A minibinder for the quinol monooxygenase YgiN

The surface that this binder covers on YgiN, a quinol monooxygenase from Victivallis, is mostly β-sheet. Isoleucines and leucines fill the middle of the sheet, charged residues line its rim, and an edge strand beside a helical region offers backbone groups for hydrogen bonding. The 66-residue minibinder pairs a short strand with that edge and lays two helices across the sheet.

The target sequence, which may be one domain of the protein, is: MFNIIGVLSINPNSGDKLAQLLSPLIAASRKDPGCIGYDCKRDELNADTYLFIETWKDDASLDAHMQTAHFKTFVEQVDAILEAPLELHKIMLD

The starting binder is: SIIFREPEGDGVERLLRRAKRVLKIRERELAAVPPGSDEARFIRDMIAITEDIIRKNEALIRRQAQ

All structures here are predicted, and every effect on binding is computed from those models rather than measured. Each candidate is made from the best design so far, called the reference, and compared with it. The starting binder is the first reference.

For the candidate with I3A and M46R, predicted affinity stays about level with the reference. Binder I3 lies against target P85 and makes backbone hydrogen bonds to L86 and L88, whereas alanine only grazes L88, and the nearby bond from binder S1 also disappears. On the second helix, methionine covers target G37, Y38 and D39, while arginine forms a salt bridge with D39 but approaches the positive R30. A gain may be offsetting a loss, though the pair cannot establish that. Neither mutation is kept.

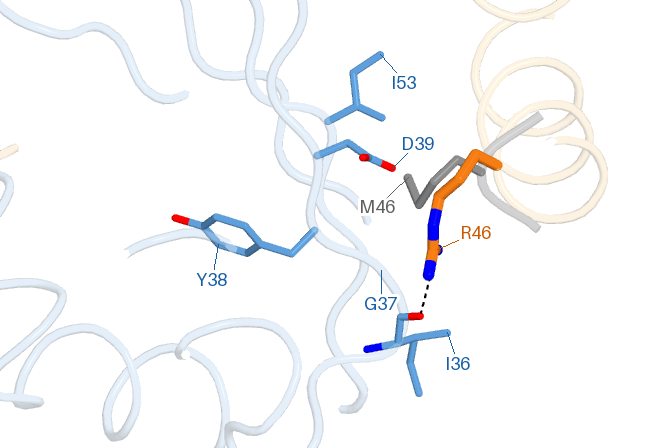
M46R is shown with target I36, G37, Y38, D39 and I53, with the old side chain gray, the new one orange and target residues blue. Each close-up shows one of several predicted models, with close polar atoms joined by dashes; the text counts only contacts that most of the models share.

Given F42D, the candidate is expected to roughly equal the reference in binding. The phenylalanine, on the second helix, rests against target R30. Aspartate might seem a natural partner for that arginine, but it finds no lasting contact. The ring's contribution therefore appears dispensable, and the reference is unchanged.

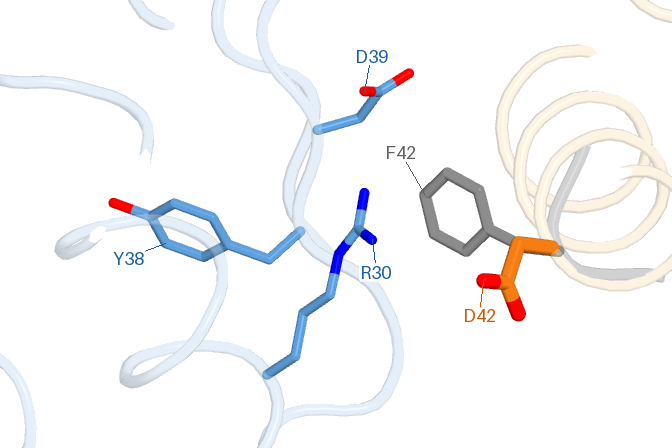
F42D is shown beside target R30, Y38 and D39.

Carrying R5K and R63V, the binder forms a predicted interaction that about matches that of the reference. Lysine preserves the backbone hydrogen bond to target L88 and the packing against H89, and trades a hydrogen bond to H89 for a salt bridge with E87. Valine gives up the salt bridge between binder R63 and target D94. The changes may cancel, or each may matter little, and neither is retained.

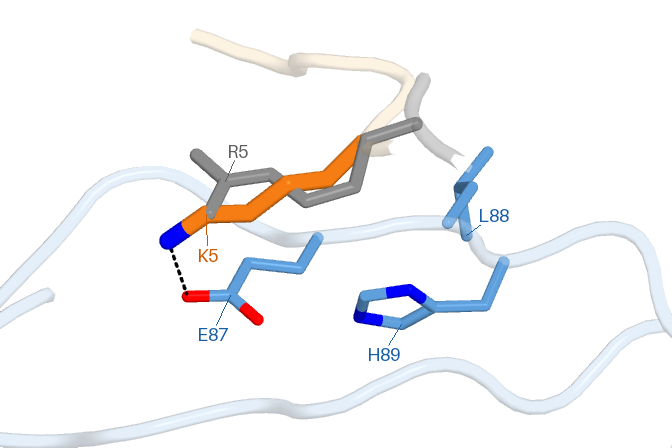
R5K appears alongside target E87, L88 and H89.

Following S1V, the binder is predicted to bind about as strongly as before. Its first residue still hydrogen bonds to target L86, an interaction between backbones that does not require serine. Valine adds a contact with target P85, perhaps worth little at an exposed chain end. The reference keeps serine.

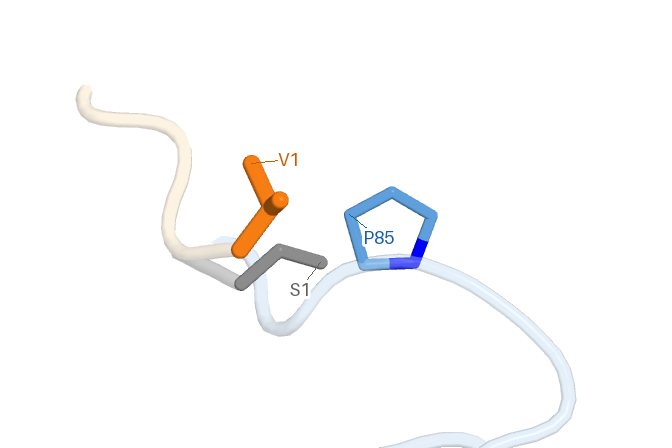
S1V is drawn next to target P85.

For the candidate with E29M and F42A, predicted affinity falls sharply, and both mutations are dropped. In the reference, binder E29 forms a salt bridge with target K41, and binder F42 leans on target R30. The candidate cannot be placed reliably on the target, so its contacts are unknown. Since F42D removes the same ring harmlessly, suspicion falls on the lost salt bridge, but E29M is not tested alone.

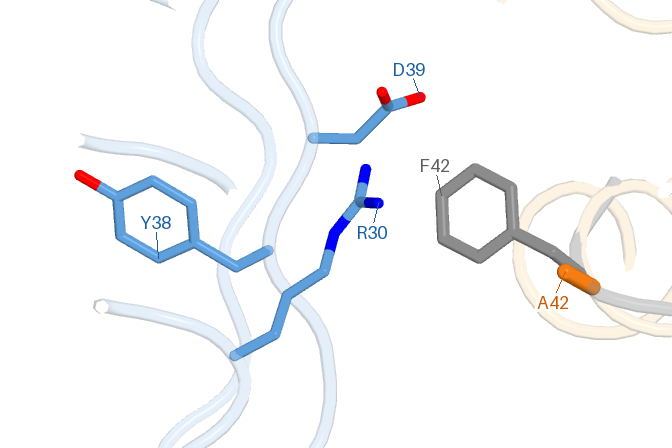
F42A is shown with target R30, Y38 and D39, with the candidate laid onto the reference pose.

Given A19I, the candidate is expected to bind about as well as the reference. Alanine on the first helix only brushes target L51, and the larger isoleucine reaches target I5. Meanwhile binder M46 loses its contact with target D39. Extra hydrophobic bulk at this spot brings no apparent net benefit, so alanine stays.

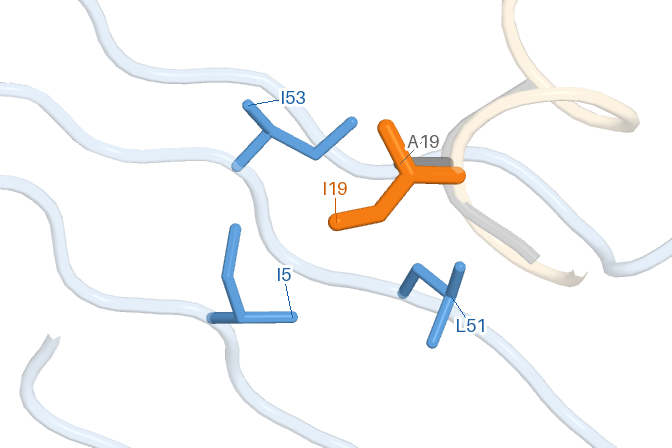
A19I is shown among target I5, L51 and I53.

Carrying F4Y, the binder has a modelled interaction about as strong as that of the reference. This strand phenylalanine touches target M66 and L88, and tyrosine, which adds a hydroxyl to the ring, retains only L88. That suggests the M66 contact is not essential. The mutation is not adopted.

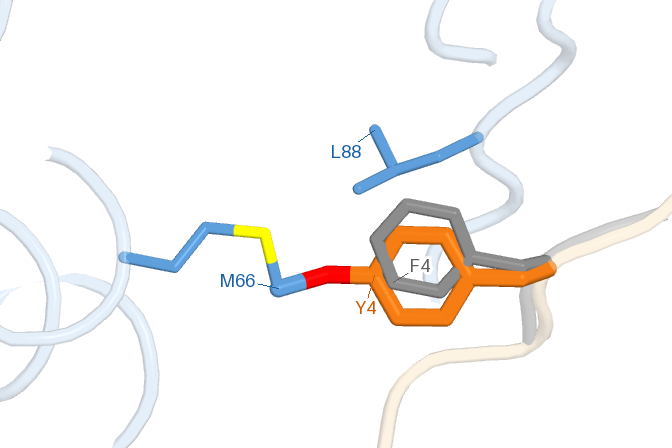
F4Y appears with target M66 and L88.

Following I2V and F4D, the binder is predicted to bind far more weakly, and the reference stands. Binder I2 normally nestles among target F71, V75, L86 and L88, with binder F4 also covering L88. The candidate has no trustworthy bound arrangement from which to read new contacts. Valine would fill less of the hydrophobic pocket, and aspartate would put a charge against nonpolar surface while also being a poor strand former. Either mutation, or both, could be responsible.

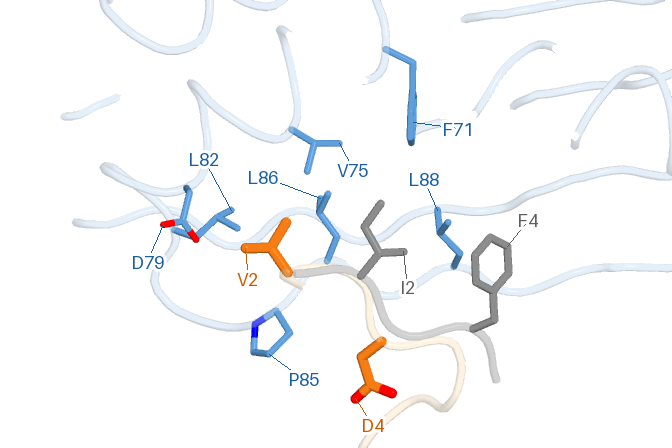
I2V and F4D are shown with target residues including F71, V75, L86 and L88.

For the N57L candidate, predicted affinity rises greatly, making it the new reference. The local contacts do not explain this, because asparagine sits against target I91 and leucine hardly reaches it. The gains appear further along the second helix, where binder D52 hydrogen bonds to target N3, binder I53 meets the target's own I53, and binder K56 meets target I91. Leucine favors helices more than asparagine does, so it may stabilize or reseat this segment. It pays to look beyond the mutated residue when comparing models.

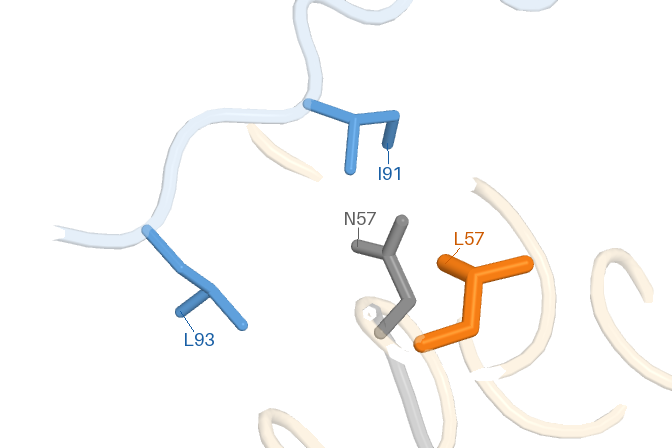
N57L is drawn near target I91 and L93.

Given R21Q and D52S, the candidate is expected to fall far short of the reference in binding. Glutamine still lies against target L45 but lacks the charge for arginine's salt bridge with D43. Serine, shorter than aspartate, loses the hydrogen bond to target N3, and binder M46 also parts from target I53. Each helix thus loses a polar link, which plausibly explains the drop, although the cost cannot be divided between them. Both mutations are discarded.

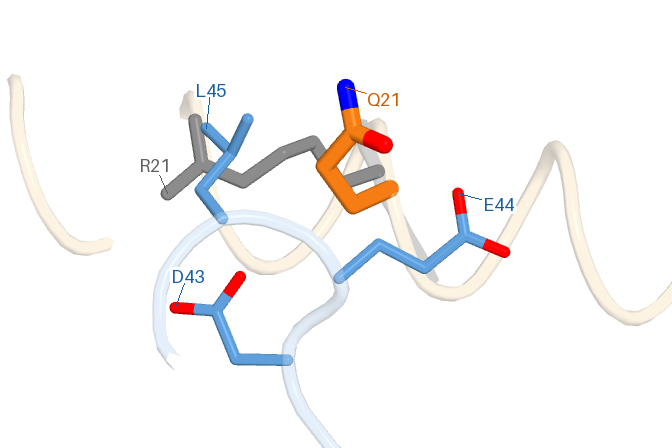
R21Q is shown beside target D43, E44 and L45.

Carrying F4L, the binder is computed to hold the target about as firmly as the reference does. Like tyrosine, leucine keeps target L88 and lets go of M66, and binder R5 gains a backbone hydrogen bond to target K90. An aromatic ring seems unnecessary here, but with no clear gain, phenylalanine remains.

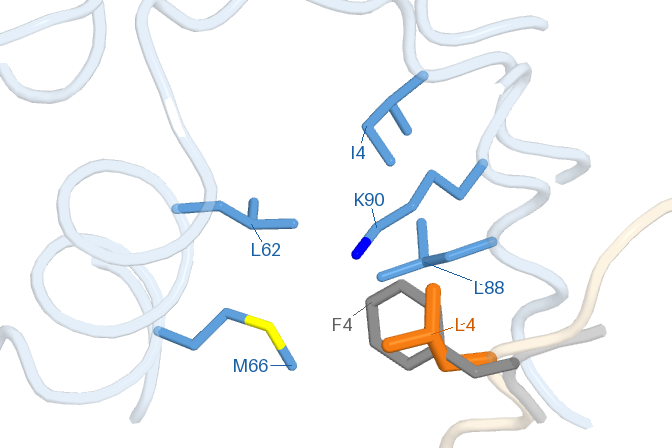
F4L appears among target I4, L62, M66, L88 and K90.

Following R26Y, the binder is predicted to bind more strongly, and it becomes the reference. Arginine on the first helix makes a salt bridge with target D39, but it also sits close to the positive R30 and K41. Neutral tyrosine hydrogen bonds to D39 and lies against both D39 and K41. Further packing appears, including binder I25 against target K41 and binder I49 against target I53. Relief of charge repulsion is a likely reason for the gain, since the value of a salt bridge depends on the charges around it.

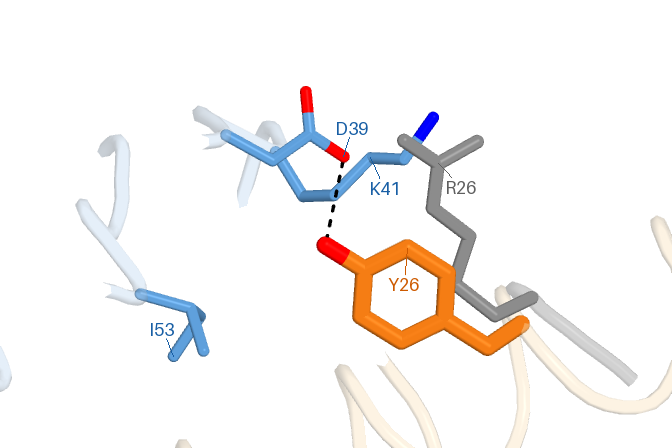
R26Y is shown with target D39, K41 and I53.

For the F4H candidate, predicted affinity is essentially unchanged. In this reference, phenylalanine touches target L62, M66 and L88. Histidine keeps only L88, while binder A59 and R63 pick up contacts with target L93. Tyrosine, leucine and histidine all preserve the L88 contact, which may be the main job of this position. The mutation is not carried forward.

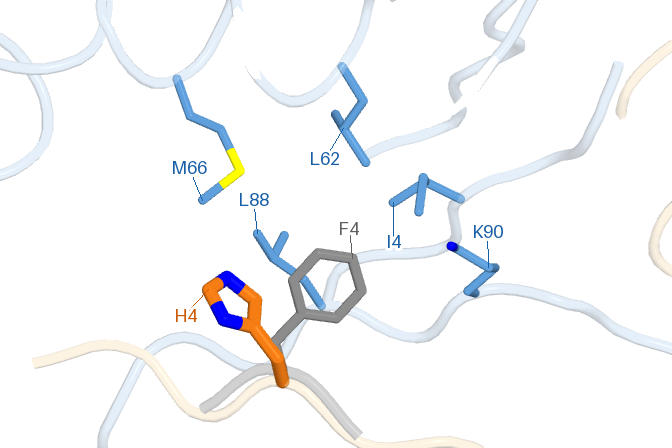
F4H is drawn with target I4, L62, M66, L88 and K90.

Given R18Y and D45H, the candidate is expected to surpass the reference in binding, and both mutations are carried forward. Binder R18 forms a salt bridge with target D43 and touches L51, whereas tyrosine spreads over V7, D43, T49 and L51, a partly nonpolar patch that suits a ring with a polar tip. Binder D45 has no stable partner, but histidine rests on target I36 and hydrogen bonds to its backbone. Elsewhere some contacts lapse, while binder R5 bonds to the backbone of target K90 and binder R14 pairs with target E87. Both mutations plausibly help, but neither can be credited alone.

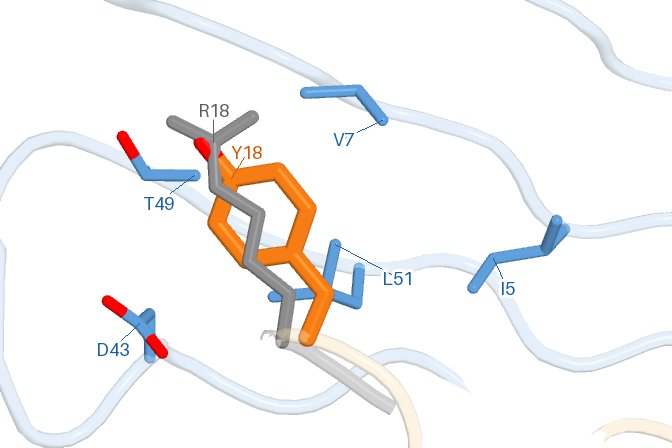
R18Y is shown among target I5, V7, D43, T49 and L51.

Carrying R14T, the binder forms a predicted interaction on a par with that of the reference. Threonine loses the newly formed salt bridge with target E87 and finds no replacement, while binder R63 gains a contact with target L93. That bridge appears to contribute little, as is common for charge pairs exposed to water. The reference keeps arginine.

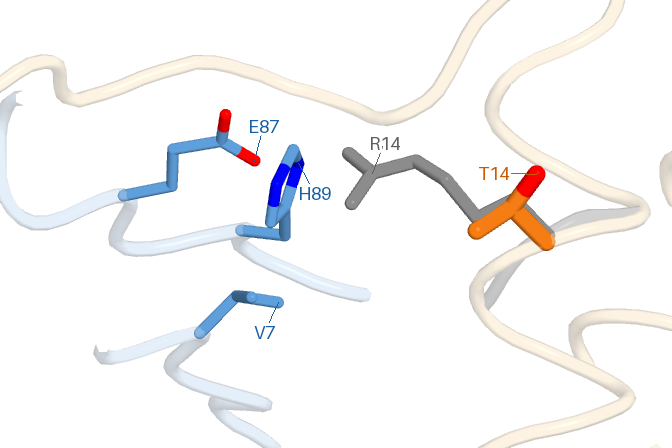
R14T appears near target V7, E87 and H89.

Following Y26D, the binder is predicted to bind about as well as before, and tyrosine is retained. Aspartate loses the hydrogen bond to target D39 and the packing against K41, and it places a negative charge near D39. Binder M46 gains contacts with target G37 and Y38, and binder I53 with target I91, which may compensate. Because such different side chains fare alike, the benefit of R26Y probably owes more to removing arginine than to anything particular about tyrosine.

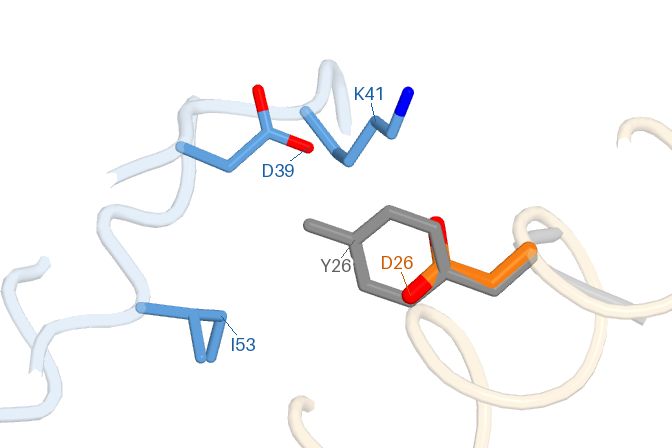
Y26D is shown beside target D39, K41 and I53.

For the K56Y candidate, predicted affinity stays about level, and lysine remains. Lysine lies along target I91 and L93, while tyrosine touches I91 and M92. Binder I49 also gains a contact with target I53, and binder I53 with target I5 and I91. The contacts do not reveal why this added packing brings no clear advantage.

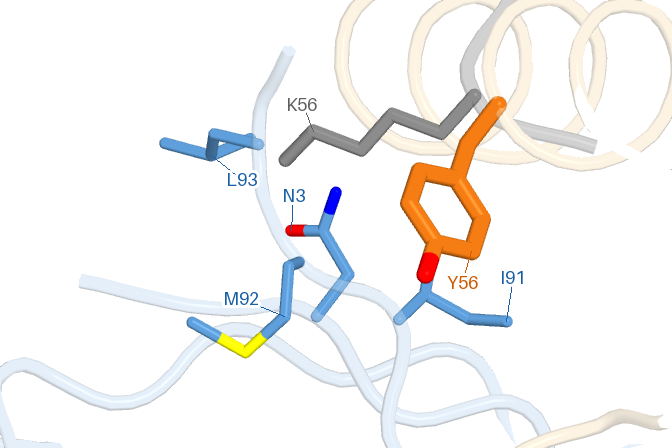
K56Y is drawn with target N3, I91, M92 and L93.

The best design overall carries R18Y, R26Y, D45H and N57L. It is predicted to bind far better than the starting binder, and its interface is modelled with confidence.

Its sequence is: SIIFREPEGDGVERLLRYAKRVLKIYERELAAVPPGSDEARFIRHMIAITEDIIRKLEALIRRQAQ

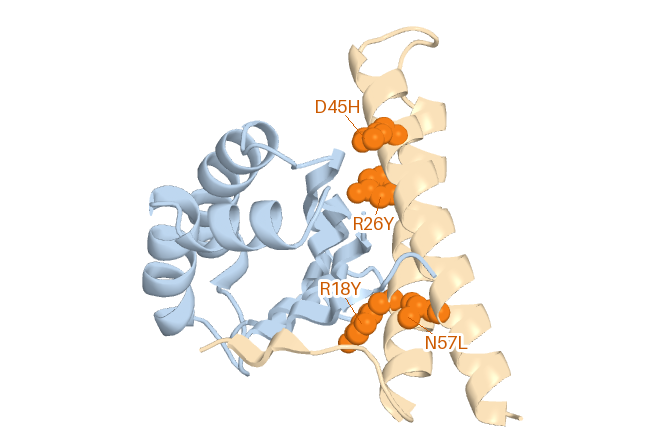
The whole final complex is shown with the target pale blue, the binder pale orange, and the side chains that differ from the start as orange spheres.

Against this target, the predictions favor a binder strand that pairs with the backbone of target L86, L88 and K90. Binder I2 fills the adjoining hydrophobic pocket, and binder position 4 accepts several sizeable side chains that reach target L88. Shrinking the first while making the second acidic is strongly disfavored.

On the first helix, the favored design sets binder L15, Y18 and V22 against the sheet and matches the charged rim, with binder R21 facing target D43 and binder E29 facing target K41. Those charges are best preserved, as is the hydrogen bond from binder D52 to target N3, although the evidence for each comes from paired mutations. Binder position 26 fares well with tyrosine or aspartate, and arginine there, close to target R30 and K41, is best avoided.

On the second helix, the clearest predicted preference is for leucine over asparagine at binder position 57. Binder M46, I49 and I53 supply nonpolar packing, and binder H45, favored together with Y18, reaches target I36. Binder positions 1, 14, 19 and 56 tolerate the substitutions tried, and an added contact at such sites does not by itself mean stronger predicted binding.